Student: What do we begin with?
The target, a zinc-binding protein from Aquitalea involved in type VI secretion: MRFVIRQGCRITGRGEVVEGMVDGPTLLGIPVSFIGAKVRCDVCNRIGVIAMAGPRGTLGQNNIKGKTLALSGDLVLCRCPVHPRLIHDCQEWQVAT
The starting minibinder, 90 residues long: PSKVRVLSLEKTDDFIKVTLIYNDKTYRFKIDPEDALPYSAVYAEYDDDDDVDIFFQFVMDDDGTFYARVYEFYDDDDDVIVIDFDLLNQ

Modelled complex:
Amino acid sequence: MRFVIRQGCRITGRGEVVEGMVDGPTLLGIPVSFIGAKVRCDVCNRIGVIAMAGPRGTLGQNNIKGKTLALSGDLVLCRCPVHPRLIHDCQEWQVAT
Amino acid sequence: PSKVRVLSLEKTDDFIKVTLIYNDKTYRFKIDPEDALPYSAVYAEYDDDDDVDIFFQFVMDDDGTFYARVYEFYDDDDDVIVIDFDLLNQ
């Protein structure tokens, strides 16, 4: 089970998802995030982007307003030698993977 | 699109070798299939002069689809380019 990521979610190491969908769904009042969204990595001091991690199956992808939802455990593509992963802060929206 | 062209693909049980052109530059990758299954086969090129990062992610789905996703972004631009291309349907 994986959980939908929203703006403000933390990452492994240090950092924060800084981008959520404009005019898209919210999760308890906070915009959800997406593949390609910006993340501030405080370890390498760079802006990175969210990339898919792990299998999503044929049914596990959500494509909303042309964007795929970011899920817990997705990768942050920054300059760190070991890419950080997203940490969910809310369990109200689960995605079967 | 003229931005991406696959020149060759060699796939064995032990490795996958991909040669492709992206933005008029030739890239050669040797990929461990076990890394592509969990979406962990990621390769980077950093251009510090233009302050651009390019990441190539190679993915093997459980239906046998093999594709690459390219993420290209600039430090001072809000837009991120994300391009998918199928490596087997040529």

Where do they meet?

Tutor: On the target, the site takes in strand residues G36, K38, N45 to A51, L75 and L77, along with loop residues I35, M52 to P55, C78, R79 and H83. The binder meets it mainly with three strands and nearby loops, and every swap is in the binder. All structures and binding outcomes here are computed, not measured in a lab.

Student: Predict the consequence of P38R for target engagement.

Tutor: Probably stronger engagement. P38, in the binder's first helix, makes a backbone hydrogen bond with the target's G54, whereas R38 has no steady contact. Elsewhere, the binder's Y71 now packs against the target's I35, and its D75 against the target's R46. Replacing the rigid proline may let the binder settle differently. P38R is carried forward.

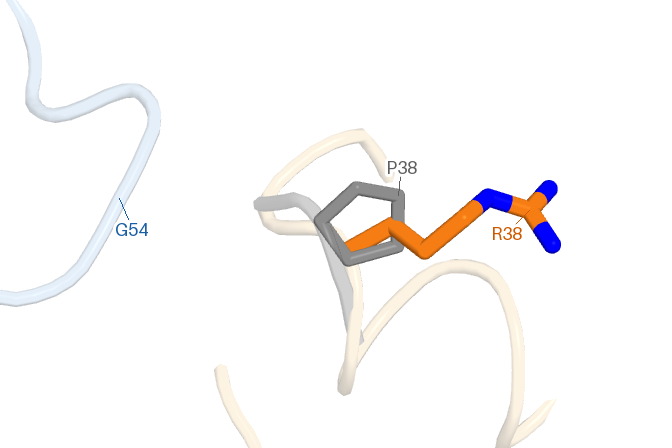
P38R beside the target's G54, with the old side chain gray, the new one orange and target residues blue. Each close-up shows one of several predicted models, with close polar atoms joined by dashes; the description keeps to bonds found in a majority of the models.

Student: Explain how Y39H changes binding.

Tutor: It is predicted to erode binding. The binder's loop residue Y39 lies across the target's M52, A53, G54 and P55. Histidine keeps A53 and G54 and hydrogen-bonds to the G54 backbone, but loses both ends of that stretch. The binder's V42 gains packing on the target's L77, yet broad coverage of the loop seems worth more. Y39 stays.

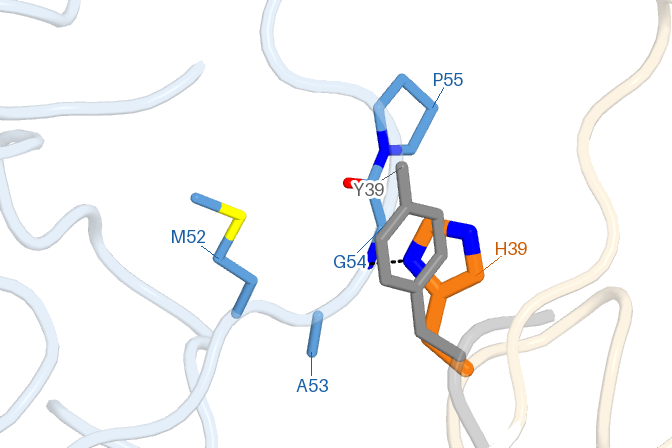
Y39H with the target's M52, A53, G54 and P55.

Student: What's the binding outcome of Y39Q?

Tutor: A large predicted reduction. Glutamine packs only on the target's A53. The binder's F55 picks up the target's H83, but its Y71 loses the target's I35. A flexible polar chain is probably a poor substitute for a flat ring on this largely nonpolar loop.

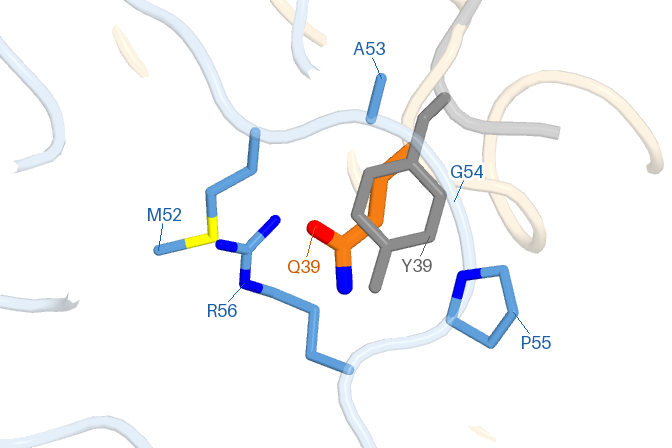
Y39Q with the target's loop from M52 to R56.

Student: What do you predict for Y67F?

Tutor: Probably no change in engagement. Y67, on the binder's sixth strand, only grazes the target's M52, and phenylalanine makes no steady contact. The hydroxyl appears dispensable, but with nothing gained the best design so far keeps Y67.

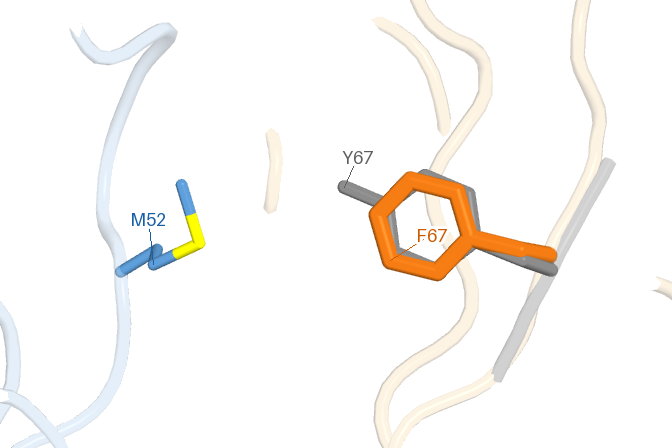
Y67F near the target's M52.

Student: Briefly, how does F55H change binding?

Tutor: It is expected to erode binding sharply. F55, on the binder's fifth strand, packs against the target's L77 and C78, while histidine reaches only L77. This greasy patch likely suits a nonpolar ring better than a smaller one whose nitrogens need hydrogen-bond partners. The swap is dropped.

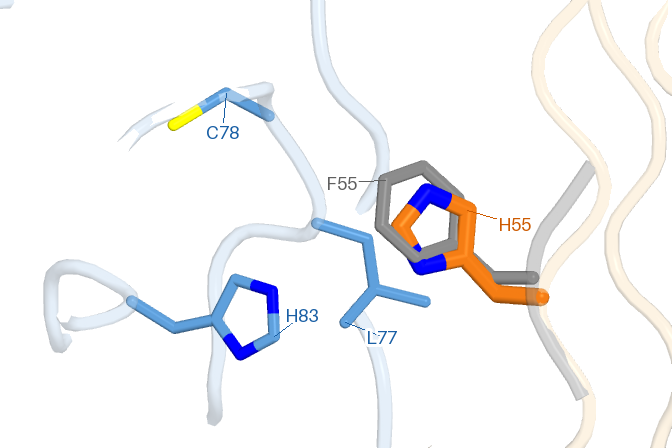
F55H with the target's L77, C78 and H83.

Student: What's the outcome of L37K/Y71F?

Tutor: A predicted improvement. Position 37, in the binder's helix, has no steady target contact as either residue. On the sixth strand, F71 keeps the tyrosine's packing against the target's I35, V49, A51 and L77 and adds G36. Shedding the hydroxyl may let the ring sit more snugly on this nonpolar surface, though the two swaps' effects can't be separated. Both join P38R in the best design so far.

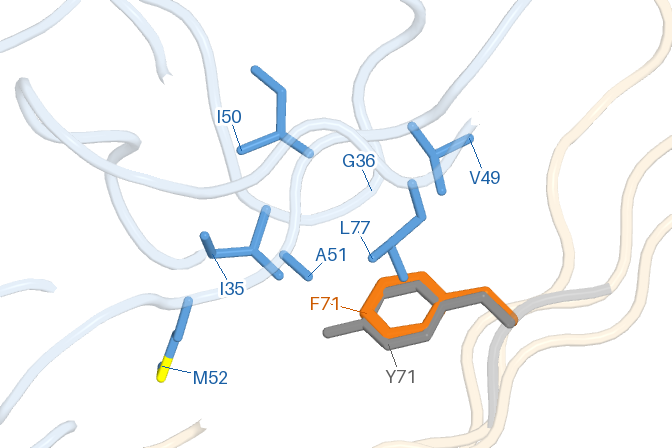
Y71F among target residues including I35, G36, V49, A51 and L77.

Student: Predict what D53R does to engagement.

Tutor: Probably much weaker engagement. D53, on the binder's fifth strand, forms salt bridges with the target's R46 and R79. Arginine puts a positive charge beside both, so repulsion is the likely cause. The binder's D51 and D75 also lose contacts with R46, and its F55 loses the target's C78. A backbone hydrogen bond from the binder's R38 to the target's G54 doesn't compensate, and D53 stays.

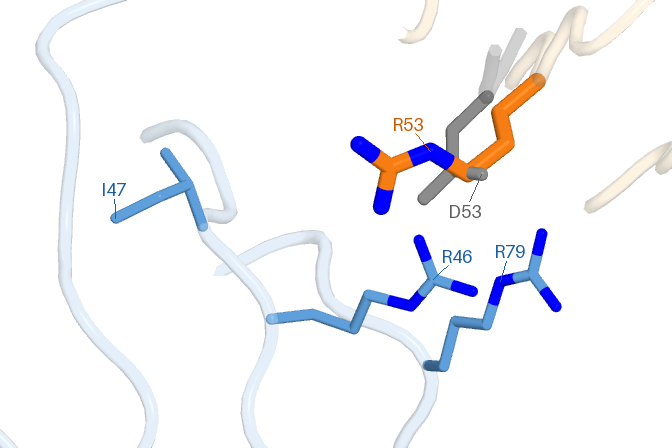
D53R with the target's R46, I47 and R79.

Student: How does Y46V/R69V change binding?

Tutor: It erodes predicted binding severely. Beforehand, Y46 on the binder's fourth strand rests against the target's R79, and R69 on the sixth against the target's I35. The variant can't be placed on the target with confidence, so its contacts are unknown. Valine may be too short to replace either side chain, but neither swap can be blamed individually.

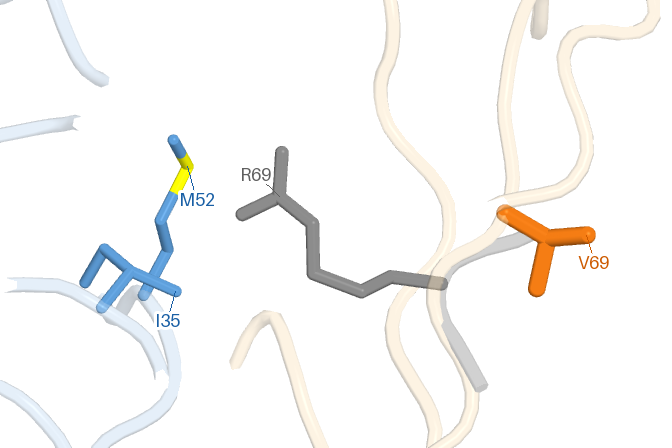
R69V near the target's I35 and M52, with the variant laid onto the earlier design's pose.

Student: What's the binding outcome of D47Y?

Tutor: No meaningful shift is predicted. D47, on the binder's fourth strand, just brushes the target's R79, and tyrosine finds no steady partner. Unlike D53, this acid seems to contribute little. The swap isn't kept.

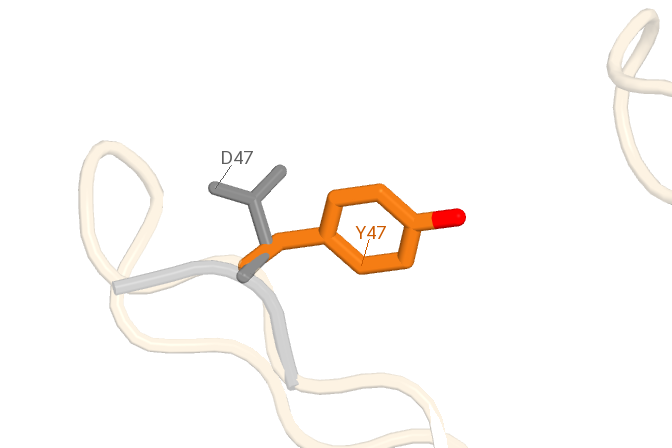
D47Y, with no target residue close enough to be drawn.

Student: Predict the consequence of Y67G.

Tutor: Probably far weaker engagement. Only the binder's glancing touch on the target's M52 disappears, which hardly explains it. Since phenylalanine is tolerated here, the ring may support the binder's own structure, and glycine tends to destabilize a strand. Y67 stays.

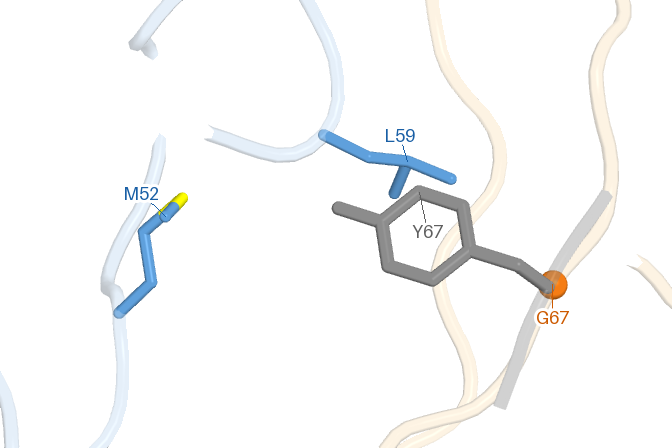
Y67G near the target's M52 and L59.

Student: How does D75P/D78G change binding?

Tutor: It is predicted to erode binding heavily. Both sit in a binder loop. D75 packs against the target's R46, forms a salt bridge with it and hydrogen-bonds to the target's I47 backbone; proline does none of this. G78 makes a backbone hydrogen bond to the target's K38, which D78 only skims.

The neighbors shift too. The binder's D51 loses its salt bridge, its D77 loses a hydrogen bond to K38, and its F73 trades the target's G48 for K38 and I47. Removing two acids and reshaping the loop plausibly disrupts this positively charged edge, though the swaps aren't tested separately.

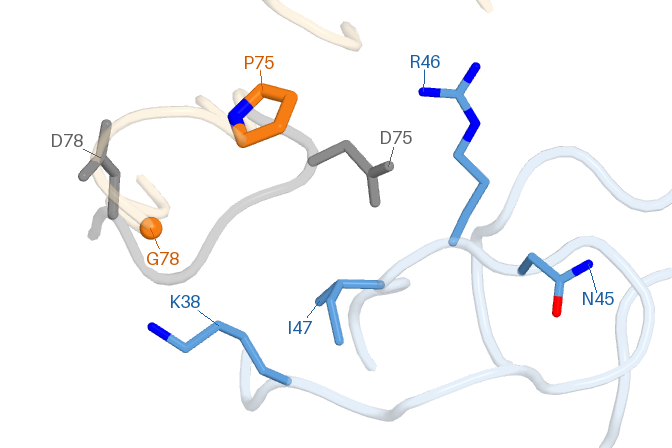
D75P/D78G with the target's K38, N45, R46 and I47.

Student: What's the outcome of L88V?

Tutor: An improvement, by prediction. Position 88 lies in a loop near the binder's C-terminus, and neither leucine nor valine has a steady target contact, so the contacts don't explain the gain. L88V is carried forward with P38R, L37K and Y71F.

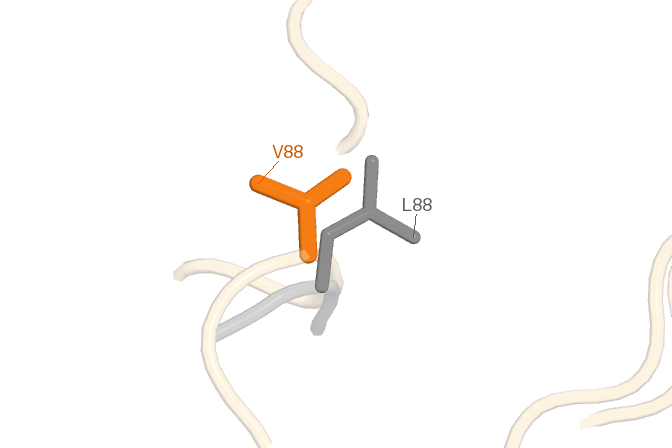
L88V, with no target residue near enough to be drawn.

Student: Predict the consequence of Y46L/F73Y for engagement.

Tutor: Probably much weaker engagement. In the best design so far, the binder's Y46 packs on the target's R79, and F73, on its sixth strand, covers the target's G48 and V49. This variant has no reliable modelled placement. Both designs that replace Y46 share that problem, hinting that its ring matters, but each carries a second swap, and the hydroxyl added at 73 could also be responsible.

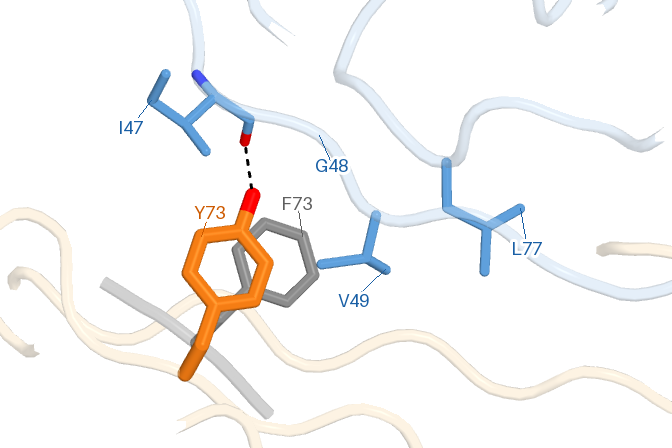
F73Y with the target's I47, G48, V49 and L77.

Student: Explain briefly how Y39S changes binding.

Tutor: It is expected to erode binding. Where the binder's tyrosine spans the target's M52 to P55, serine only grazes G54. That again suggests the loop favors a broad ring. Size can't be the whole story, since the larger glutamine costs more, albeit in an earlier design. Y39 stays.

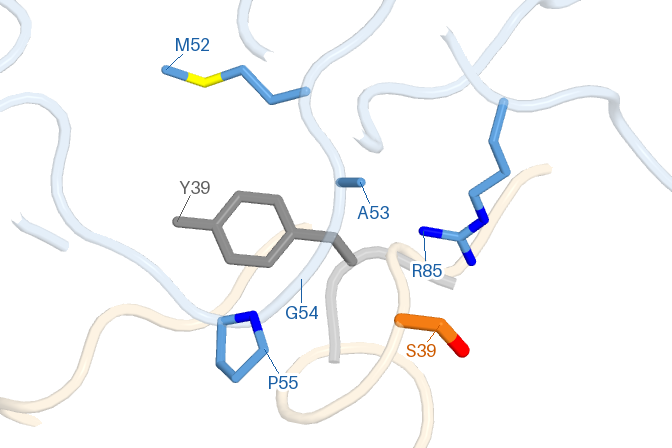
Y39S with the target's M52 to P55 and R85.

Student: What's the binding outcome of V42M?

Tutor: A large predicted reduction. On the binder's fourth strand, methionine packs against the target's L77 and H83 just as valine does, and the binder's F55 even gains H83. The contacts don't account for the drop. Perhaps the longer chain crowds the space, or valine's branched shape better supports the strand. V42 stays.

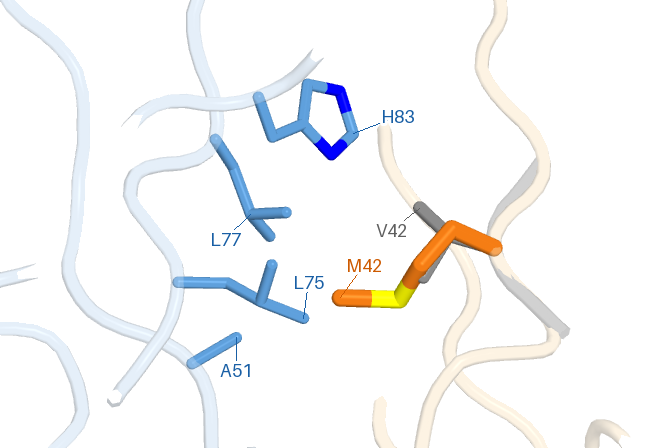
V42M with the target's A51, L75, L77 and H83.

Student: What do you predict for Y39S/D86S?

Tutor: Probably far weaker engagement. The binder's S39 keeps only A53 of the target's loop. Its F71 loses the target's G36, while its R38 gains a backbone hydrogen bond to the target's G54. Position 86, on the binder's seventh strand, has no steady contact either way. The pair fares worse than Y39S alone, so D86S seems to add a cost, perhaps indirectly.

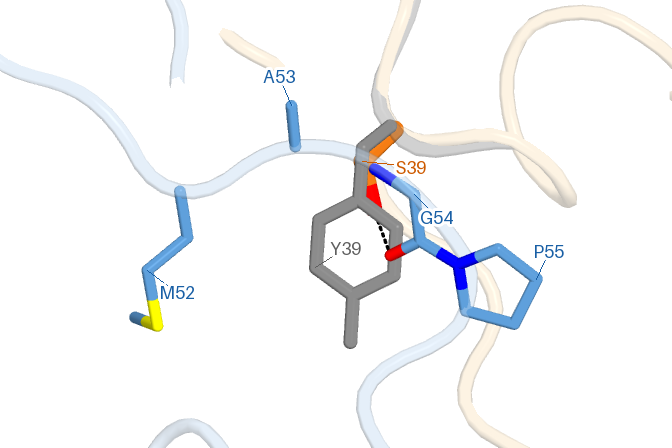
Y39S, from the Y39S/D86S design, with the target's M52 to P55.

Student: How does Y39S/V59M change binding?

Tutor: It erodes predicted binding. The binder's S39 again packs only on the target's A53. On the fifth strand, M59 lightly touches the target's M52, where valine has no steady contact, and the binder's D75 loses its salt bridge to the target's R46. That light touch apparently can't replace the tyrosine's coverage.

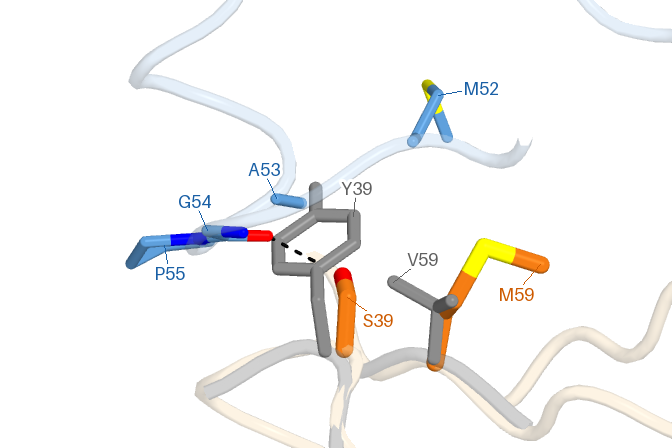
Y39S/V59M beside the target's M52, A53, G54 and P55.

Student: What's the outcome of I21L/S40A?

Tutor: A predicted reduction. Position 21 is on the binder's second strand and position 40 is in the loop beside Y39. Neither makes steady contact with the target before or after, so the contacts offer no explanation. An effect on the binder's own shape is possible, from either swap. Neither is kept.

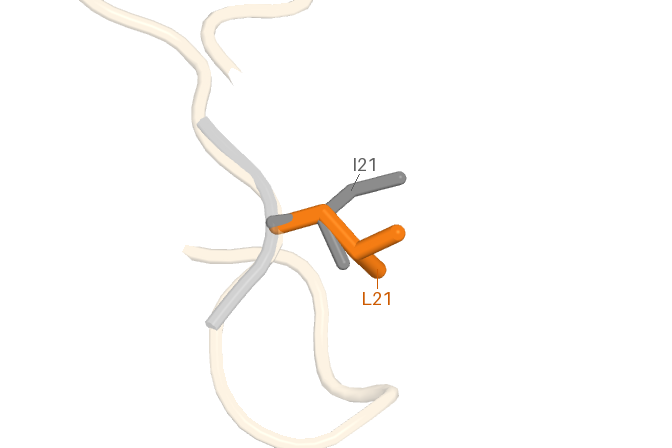
I21L, with no target residue close enough to be shown.

Student: Predict the consequence of Y39S/F73I.

Tutor: Probably weaker engagement. The binder's S39 packs on the target's M52 and A53 but misses G54 and P55. Its I73 keeps the target's G48 and V49 and adds I47. Some contacts appear elsewhere, but the binder's D51 loses its salt bridge to the target's R46, and its D75 and D77 lose hydrogen bonds to the target's I47 and K38. The result resembles Y39S alone, so isoleucine shows no clear benefit or added harm.

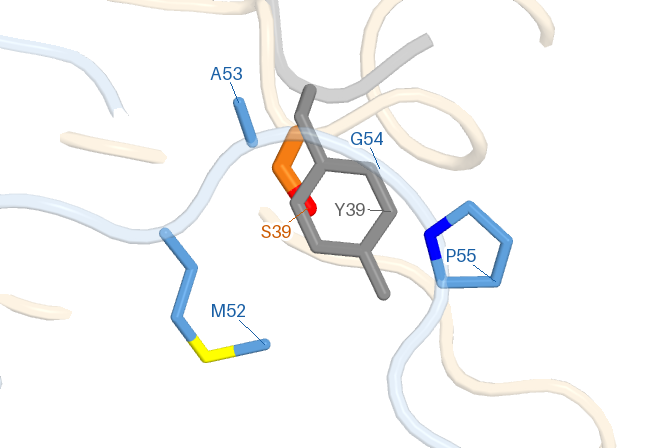
Y39S, from the Y39S/F73I design, with the target's M52 to P55.

Student: Which design comes out best overall?

Tutor: The one carrying L37K, P38R, Y71F and L88V. It is predicted to bind far better than the start, with a confidently modelled interface. Of those four positions, only 71 makes steady contact with the target.
Its sequence is: PSKVRVLSLEKTDDFIKVTLIYNDKTYRFKIDPEDAKRYSAVYAEYDDDDDVDIFFQFVMDDDGTFYARVFEFYDDDDDVIVIDFDLVNQ

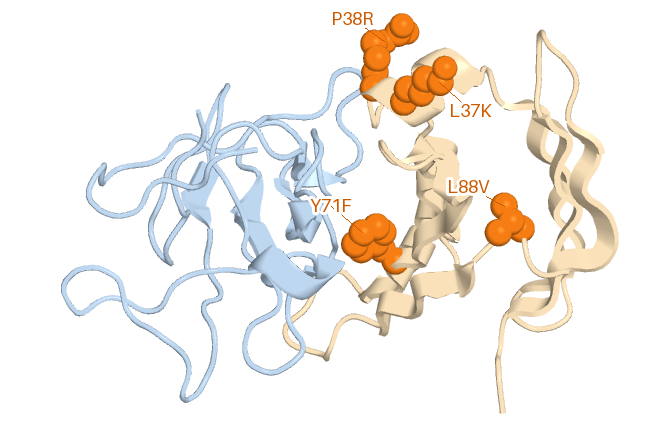
The whole final complex, with the target pale blue, the binder pale orange and side chains that differ from the start as orange spheres.

Student: So what does this target want from a binder?

Tutor: The predictions favor a nonpolar center with acids along one side. In the center, the binder's F71 covers the target's I35, G36, V49, A51 and L77, its F55 meets L77 and C78, and its compact V42 meets L77 and H83. Its F73 and V80 extend the packing around the target's V49. Tyrosine is preferred at binder position 39, across the target's M52 to P55, while the binder's Q57 hydrogen-bonds to the M52 backbone.

The target's R46 and R79 favor negative partners, supplied by the binder's D48, D51, D53 and D75, and the target's K38 hydrogen-bonds with the backbone of the binder's D77 and D78. The binder's Y46 and R69 look worth keeping, although they are changed only in pairs.

In the binder, the predictions argue against a positive charge at 53, histidine at 55, methionine at 42, smaller polar residues at 39, and proline and glycine together at 75 and 78. They also favor keeping a ring at 67, even though it scarcely reaches the target.